The target is a bacterial HPr family phosphocarrier protein.

Target sequence: MGPDHLDGRPAALCTSEREHSRGGDEFMAVRTAKISDPVGLHLRAASRIVQVAKRYDSEIQISYDGIQTNAKSILGLASLRARHLAPVEISAEGPDETDALDALVNLIERELGEEA

Starting binder: MSEEERRREIREYWALGKIDVSEFEEAFEKALANPEKFNESHVKLIDNMAEVAQEFFTASLAKYDDEKIKKAFRKFLKLREEFLKKAKAWRASQ

All structures and outcomes here are model predictions, untested by experiment.

## Design 1

Problem: Does E23->Q/A53->V reduce predicted binding to the target?

Solution: No, it greatly increases it, becoming the running best. Binder Q23 rests against target L75, as the glutamate did, and position 53 still only grazes that leucine. The binder shifts, reaching target V39 and H42 while losing contact with L43 and A78. Removing a charge beside a leucine may help, but neither substitution is tested alone.

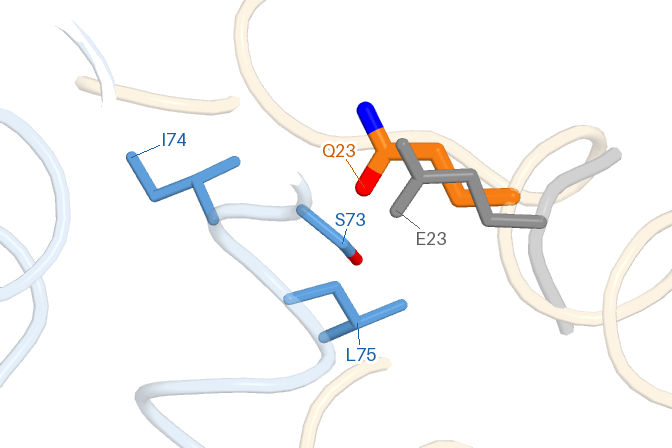
E23->Q beside target S73, I74 and L75, with the old side chain gray, the new one orange and target residues blue. Only one of the repeated predictions is pictured each time, with dashes for its possible hydrogen bonds; only those that persist from model to model count as bonds in the text.

## Design 2

Problem: Might the D20->N/F83->Y variant be expected to bind more poorly?

Solution: No; it should bind better, and both substitutions are kept. Binder N20 brushes target L43, I74 and L75, a hydrophobic patch that plausibly prefers an amide to a charge; position 83 makes no lasting contact. The binder moves again, leaving target V39 and H42. Its Q23 now hydrogen-bonds to target S73, its L16 meets I74, and its V52 regains L43.

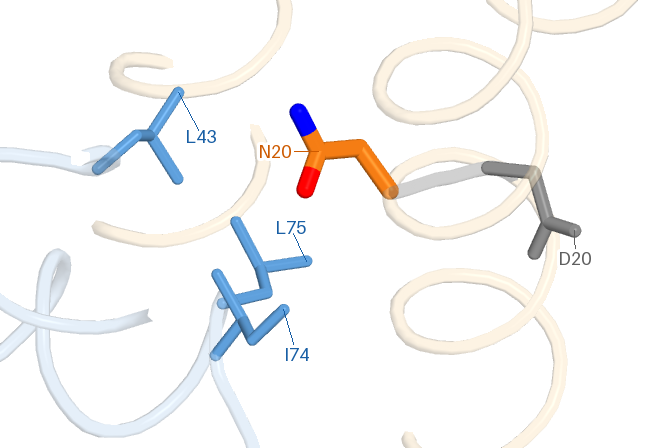
D20->N with target L43, I74 and L75.

## Design 3

Problem: Could E51->M/V52->N boost affinity for the target?

Solution: No, it likely reduces it sharply. Binder E51 gives up its salt bridge to target R81. Binder V52 fitted against target L43, L75 and A78; asparagine instead hydrogen-bonds to S79, R81 and the A78 backbone. These bonds apparently cannot repay the lost packing and charge pairing, and binder Q23 also releases target S73.

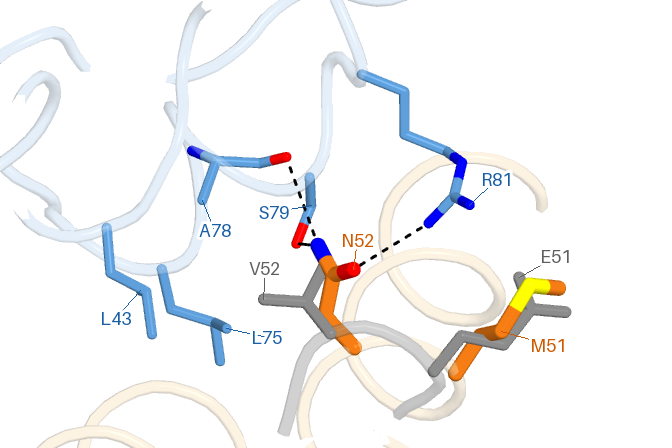
V52->N and E51->M with target L43, L75, A78, S79 and R81.

## Design 4

Problem: If you tried A31->F/A62->G/E81->D, what outcome for binding would you anticipate?

Solution: A predicted improvement, making this the running best. All three positions lie in binder helices, and none holds steady contact with the target before or after, so the contacts do not explain the gain.

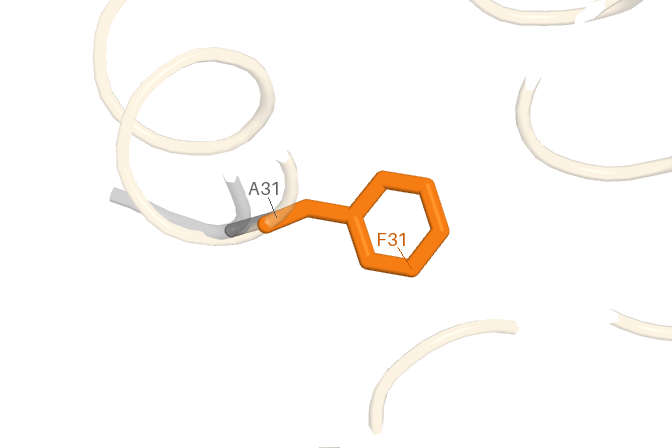
A31->F, with no target residue near enough to draw.

## Design 5

Problem: Could you check whether Q23->Y/M49->L/E55->D gives the target a stronger partner than the running best?

Solution: No, a much weaker one is predicted, with no reliable placement on the target. In the running best, binder Q23 hydrogen-bonds to target S73 and the backbone of I74 and L75, binder M49 lies against L75 and S79, and binder E55 pairs with R81. Tyrosine cannot reproduce the amide's bonding, though any of the three could be responsible.

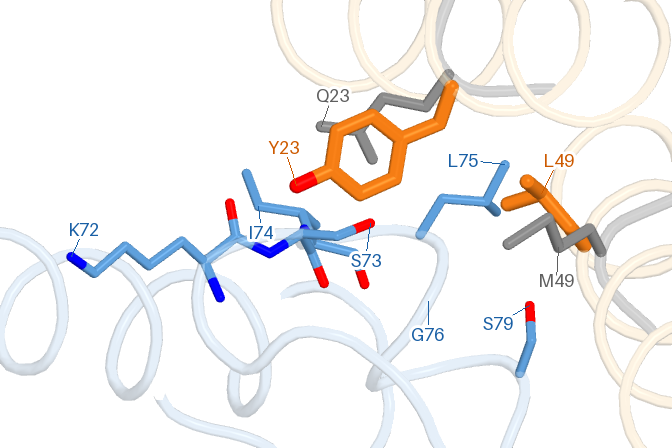
Q23->Y and M49->L laid onto the earlier pose, near target S73, I74, L75 and S79.

## Design 6

Problem: Does K44->Q/V52->I reduce predicted binding?

Solution: Yes, it reduces it. Binder position 44 still leans on target I67, and I52 keeps the valine's partners while adding target R81. However, binder N48 stops packing against R81, and binder M49 against S79. The extra methyl group may crowd its neighbours, or the lost lysine may matter.

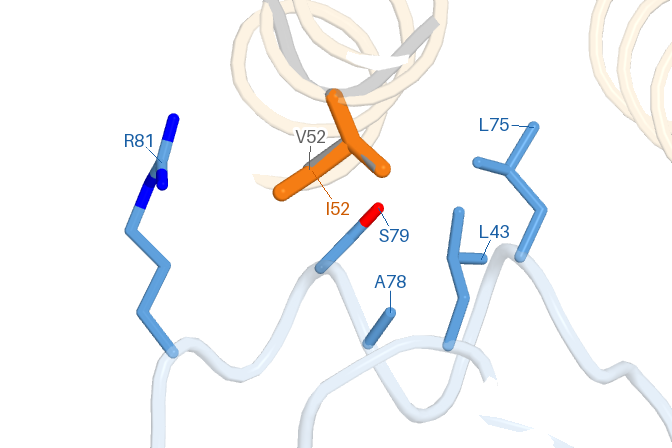
V52->I near target L43, L75, A78, S79 and R81, with the old binder laid onto the new pose.

## Design 7

Problem: Might N48->S/V53->W be expected to bind more poorly?

Solution: Yes, far poorer binding is expected, and no dependable pose emerges. Binder N48 hydrogen-bonded to the backbone of target S79 and lay against R81. Serine may be too short for that, while tryptophan may not fit where binder V53 met target L75.

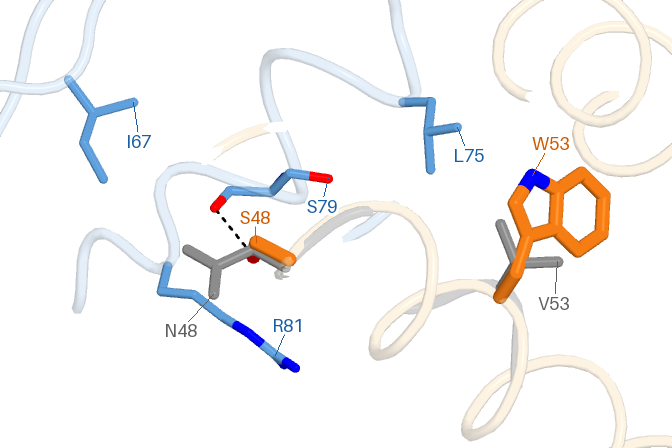
N48->S and V53->W with target I67, L75, S79 and R81.

## Design 8

Problem: Could Q23->Y/L45->F boost affinity?

Solution: No, it likely lowers it greatly. Binder Y23 touches target R9 and L75 but forms none of the glutamine's hydrogen bonds. At binder 45, leucine covered target I67, T69 and S79; phenylalanine leaves T69 and adds L13, G76 and L80. The binder shifts, and its M49 loses a backbone hydrogen bond to target S79. Broader contact need not mean a better fit.

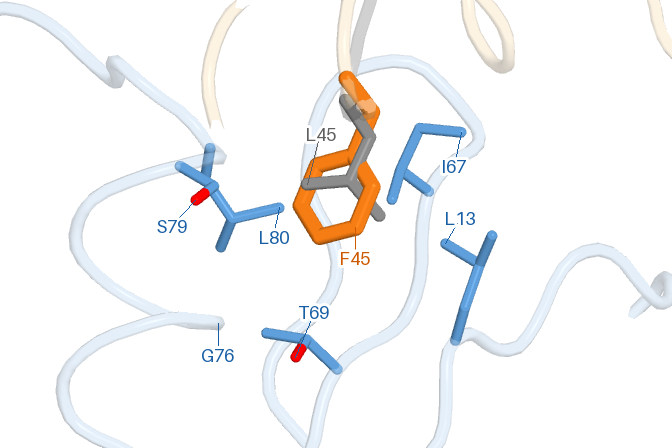
L45->F near target L13, I67, T69, G76, S79 and L80, with the old binder laid onto the new pose.

## Design 9

Problem: What would you anticipate from V53->S/E55->R?

Solution: Essentially no change in predicted binding, so the running best stands. Binder S53 only skims target L75, where valine packed, and R55 replaces a salt bridge to target R81 with a like charge. Both original contacts seem dispensable, although a new one between binder I19 and target I74 may compensate.

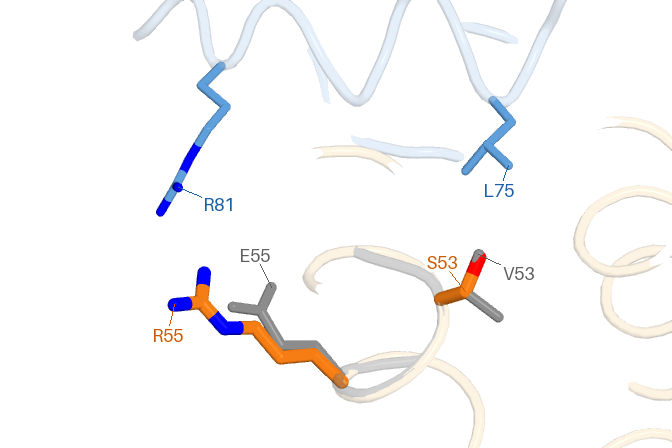
V53->S and E55->R near target L75 and R81, with the old binder laid onto the new pose.

## Design 10

Problem: Does Q23->F/F24->N give the target a stronger partner?

Solution: No, a far weaker one is predicted. Binder position 24 hardly reaches target L75 either way. F23 cannot hydrogen-bond through its side chain and only grazes L75 as the binder shifts. Losing the glutamine is a likely cause, though removing the ring at 24 could also unsettle the binder's fold.

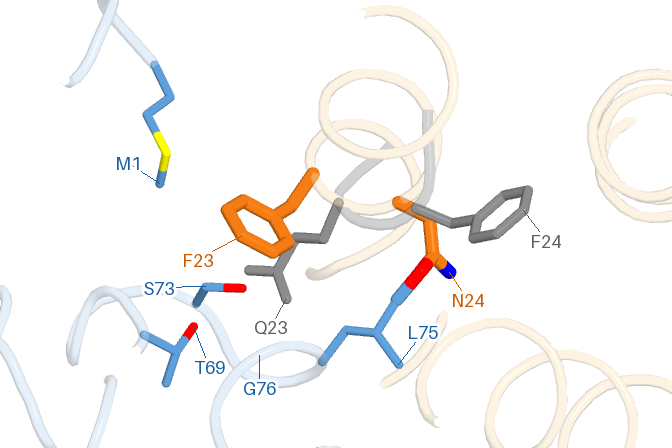
Q23->F and F24->N near target S73, L75 and G76, with the old binder laid onto the new pose.

## Design 11

Problem: Does N20->E/K44->D/N48->M reduce predicted binding?

Solution: Yes, severely, leaving the binder without a credible pose. The substitutions put negative charges where the binder bordered target L43 and L75 (position 20) and I67 (position 44), and remove the amide that bonded to the target S79 backbone. Each could contribute.

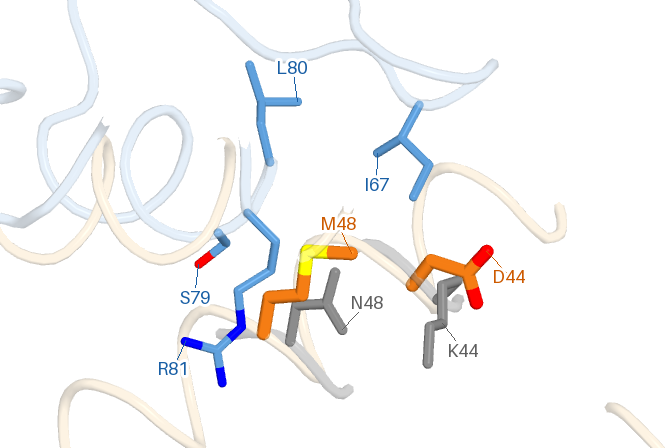
N48->M and K44->D laid onto the earlier pose, near target I67, S79, L80 and R81.

## Design 12

Problem: Might N20->H/F24->L/V52->I be expected to bind more poorly?

Solution: Yes, much poorer binding is expected. Binder H20 presses more closely on target L43 and L75, binder L24 stays marginal, and binder I52 adds target S79. Yet the pose changes, parting binder Q23 from target S73 and loosening binder M49 from S79. Added bulk may displace more useful contacts.

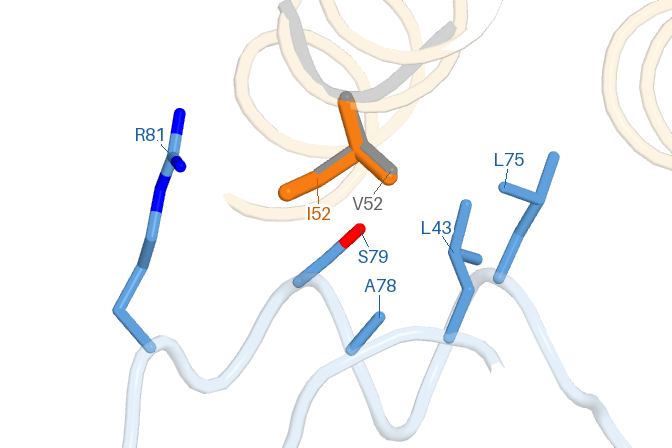
V52->I near target L43, L75, A78, S79 and R81, with the old binder laid onto the new pose.

## Design 13

Problem: Could N20->A/N39->D/N48->Q boost affinity?

Solution: No, it likely cuts it sharply. Binder position 39, in a loop, stays clear of the target, and A20 loses its light touch on target L43 and L75. In the shifted pose, binder Q48 holds neither target S79 nor R81. Glutamine retains the amide, so side-chain length may matter here.

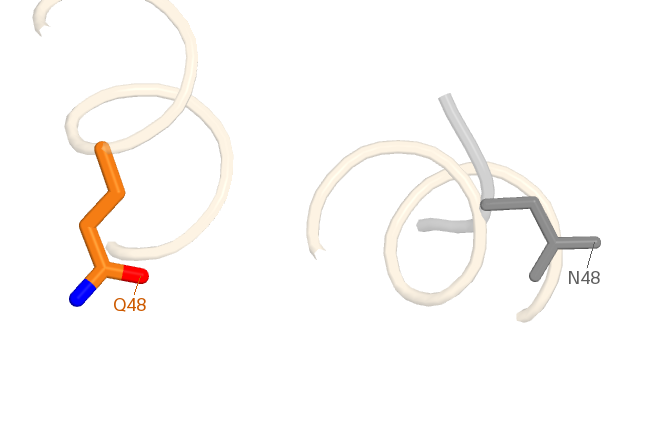
N48->Q, with the old binder laid onto the new pose and no target residue near enough to draw.

## Design 14

Problem: If you tried L16->Q/N20->V, what would you anticipate?

Solution: About the same predicted binding, so neither substitution is kept. Binder L16 lay against target L43, whereas Q16 merely brushes I74. Meanwhile, binder V20 packs against target L43 and L75 more closely than asparagine did. One hydrophobic contact may simply replace another.

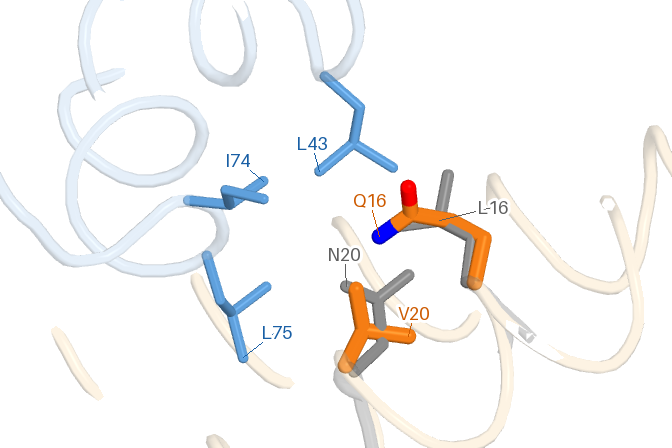
N20->V and L16->Q near target L43, I74 and L75, with the old binder laid onto the new pose.

## Design 15

Problem: Could you check whether Q23->E/M49->I makes a stronger partner?

Solution: No, it should be far weaker. Both binder positions still touch target L75, but E23 loses the glutamine's hydrogen bonds and I49 loses target S79. The binder shifts, drawing its V52 off target L43 and A78. Glutamate has glutamine's shape but carries a charge and cannot donate a hydrogen bond, which may explain part of the decline.

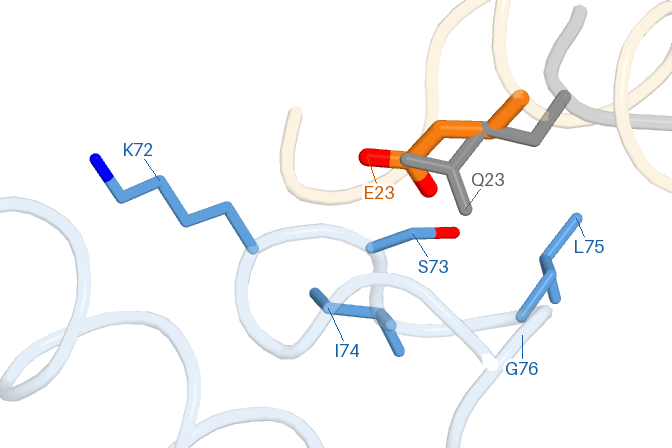
Q23->E with target S73, I74 and L75.

## Design 16

Problem: Does Q23->N/L45->F reduce predicted binding?

Solution: Yes, greatly. Binder N23 meets target D7 instead of bonding to S73, I74 and L75, perhaps because it is too short. Binder F45 again trades target T69 for G76 and L80, and the shifted binder's K44 leaves target I67. Since F45 only appears alongside a change at 23, its own effect is uncertain.

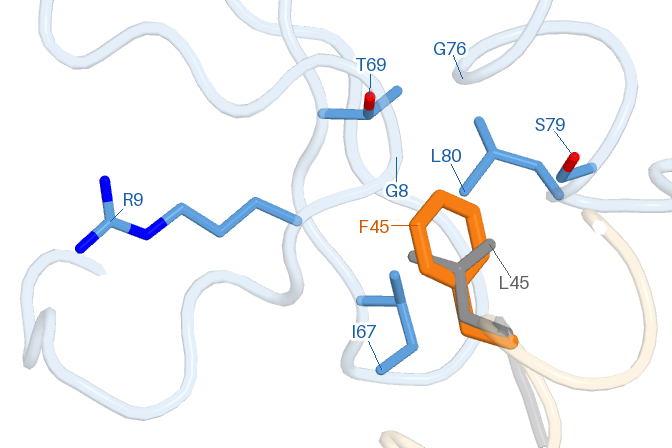
L45->F near target I67, T69, G76, S79 and L80, with the old binder laid onto the new pose.

## Design 17

Problem: Might L16->A/N48->D/E55->D be expected to bind more poorly?

Solution: Yes, far poorer binding is expected, with no trustworthy pose. The binder side chains that reached target L43 (16) and R81 (55) are shortened, and D48 cannot donate asparagine's hydrogen bond to the target S79 backbone. Positions 16 and 55 tolerated other changes, which points tentatively to 48.

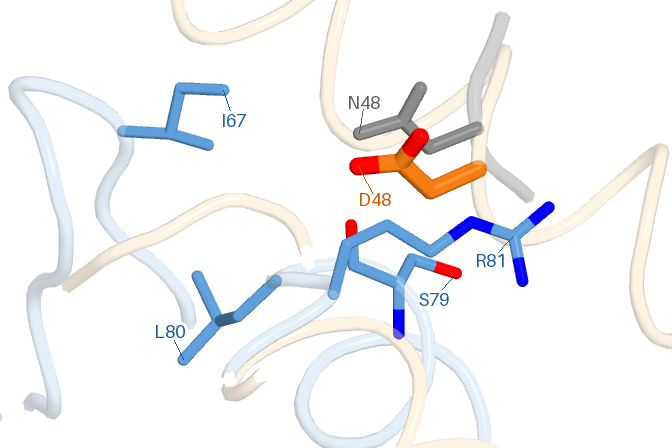
N48->D laid onto the earlier pose, near target I67, S79, L80 and R81.

## What the target wants

Design 4 is the best overall, predicted to bind far better than the start. It carries D20->N/E23->Q/A31->F/A53->V/A62->G/E81->D/F83->Y.

Final binder: MSEEERRREIREYWALGKINVSQFEEAFEKFLANPEKFNESHVKLIDNMAEVVQEFFTASLGKYDDEKIKKAFRKFLKLRDEYLKKAKAWRASQ

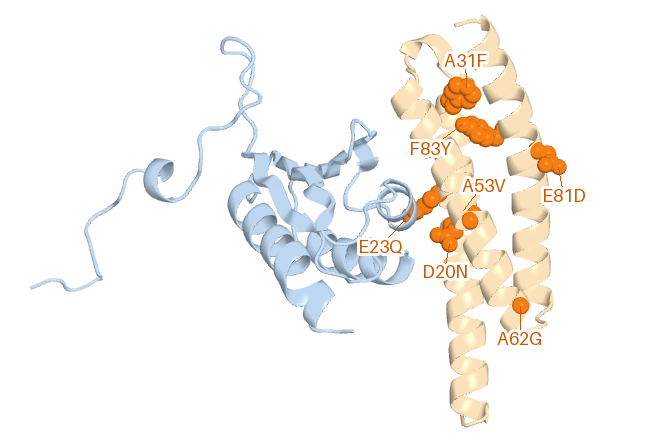
The final complex, with the target pale blue, the binder pale orange and side chains that differ from the start as orange spheres.

The predictions favor hydrophobic packing flanked by precisely placed amides. Binder Q23 bonds to target S73 and the backbone of I74 and L75, while binder N48 bonds to the S79 backbone. Every design replacing either fares far worse, though always with other substitutions present.

For packing, they favor binder V52 against target L43, L75 and A78, binder M49 against L75 and S79, and binder L45 and K44 against I67. Binder F56 helps cover target L43, and binder E51 supplies an acidic partner for target R81. Binder positions 16, 20, 53 and 55 appear more tolerant.

The models argue against altering the length or charge of either amide, placing a larger or polar residue at 52, putting negative charge beside the target's leucines, and adding bulk merely to gain contacts.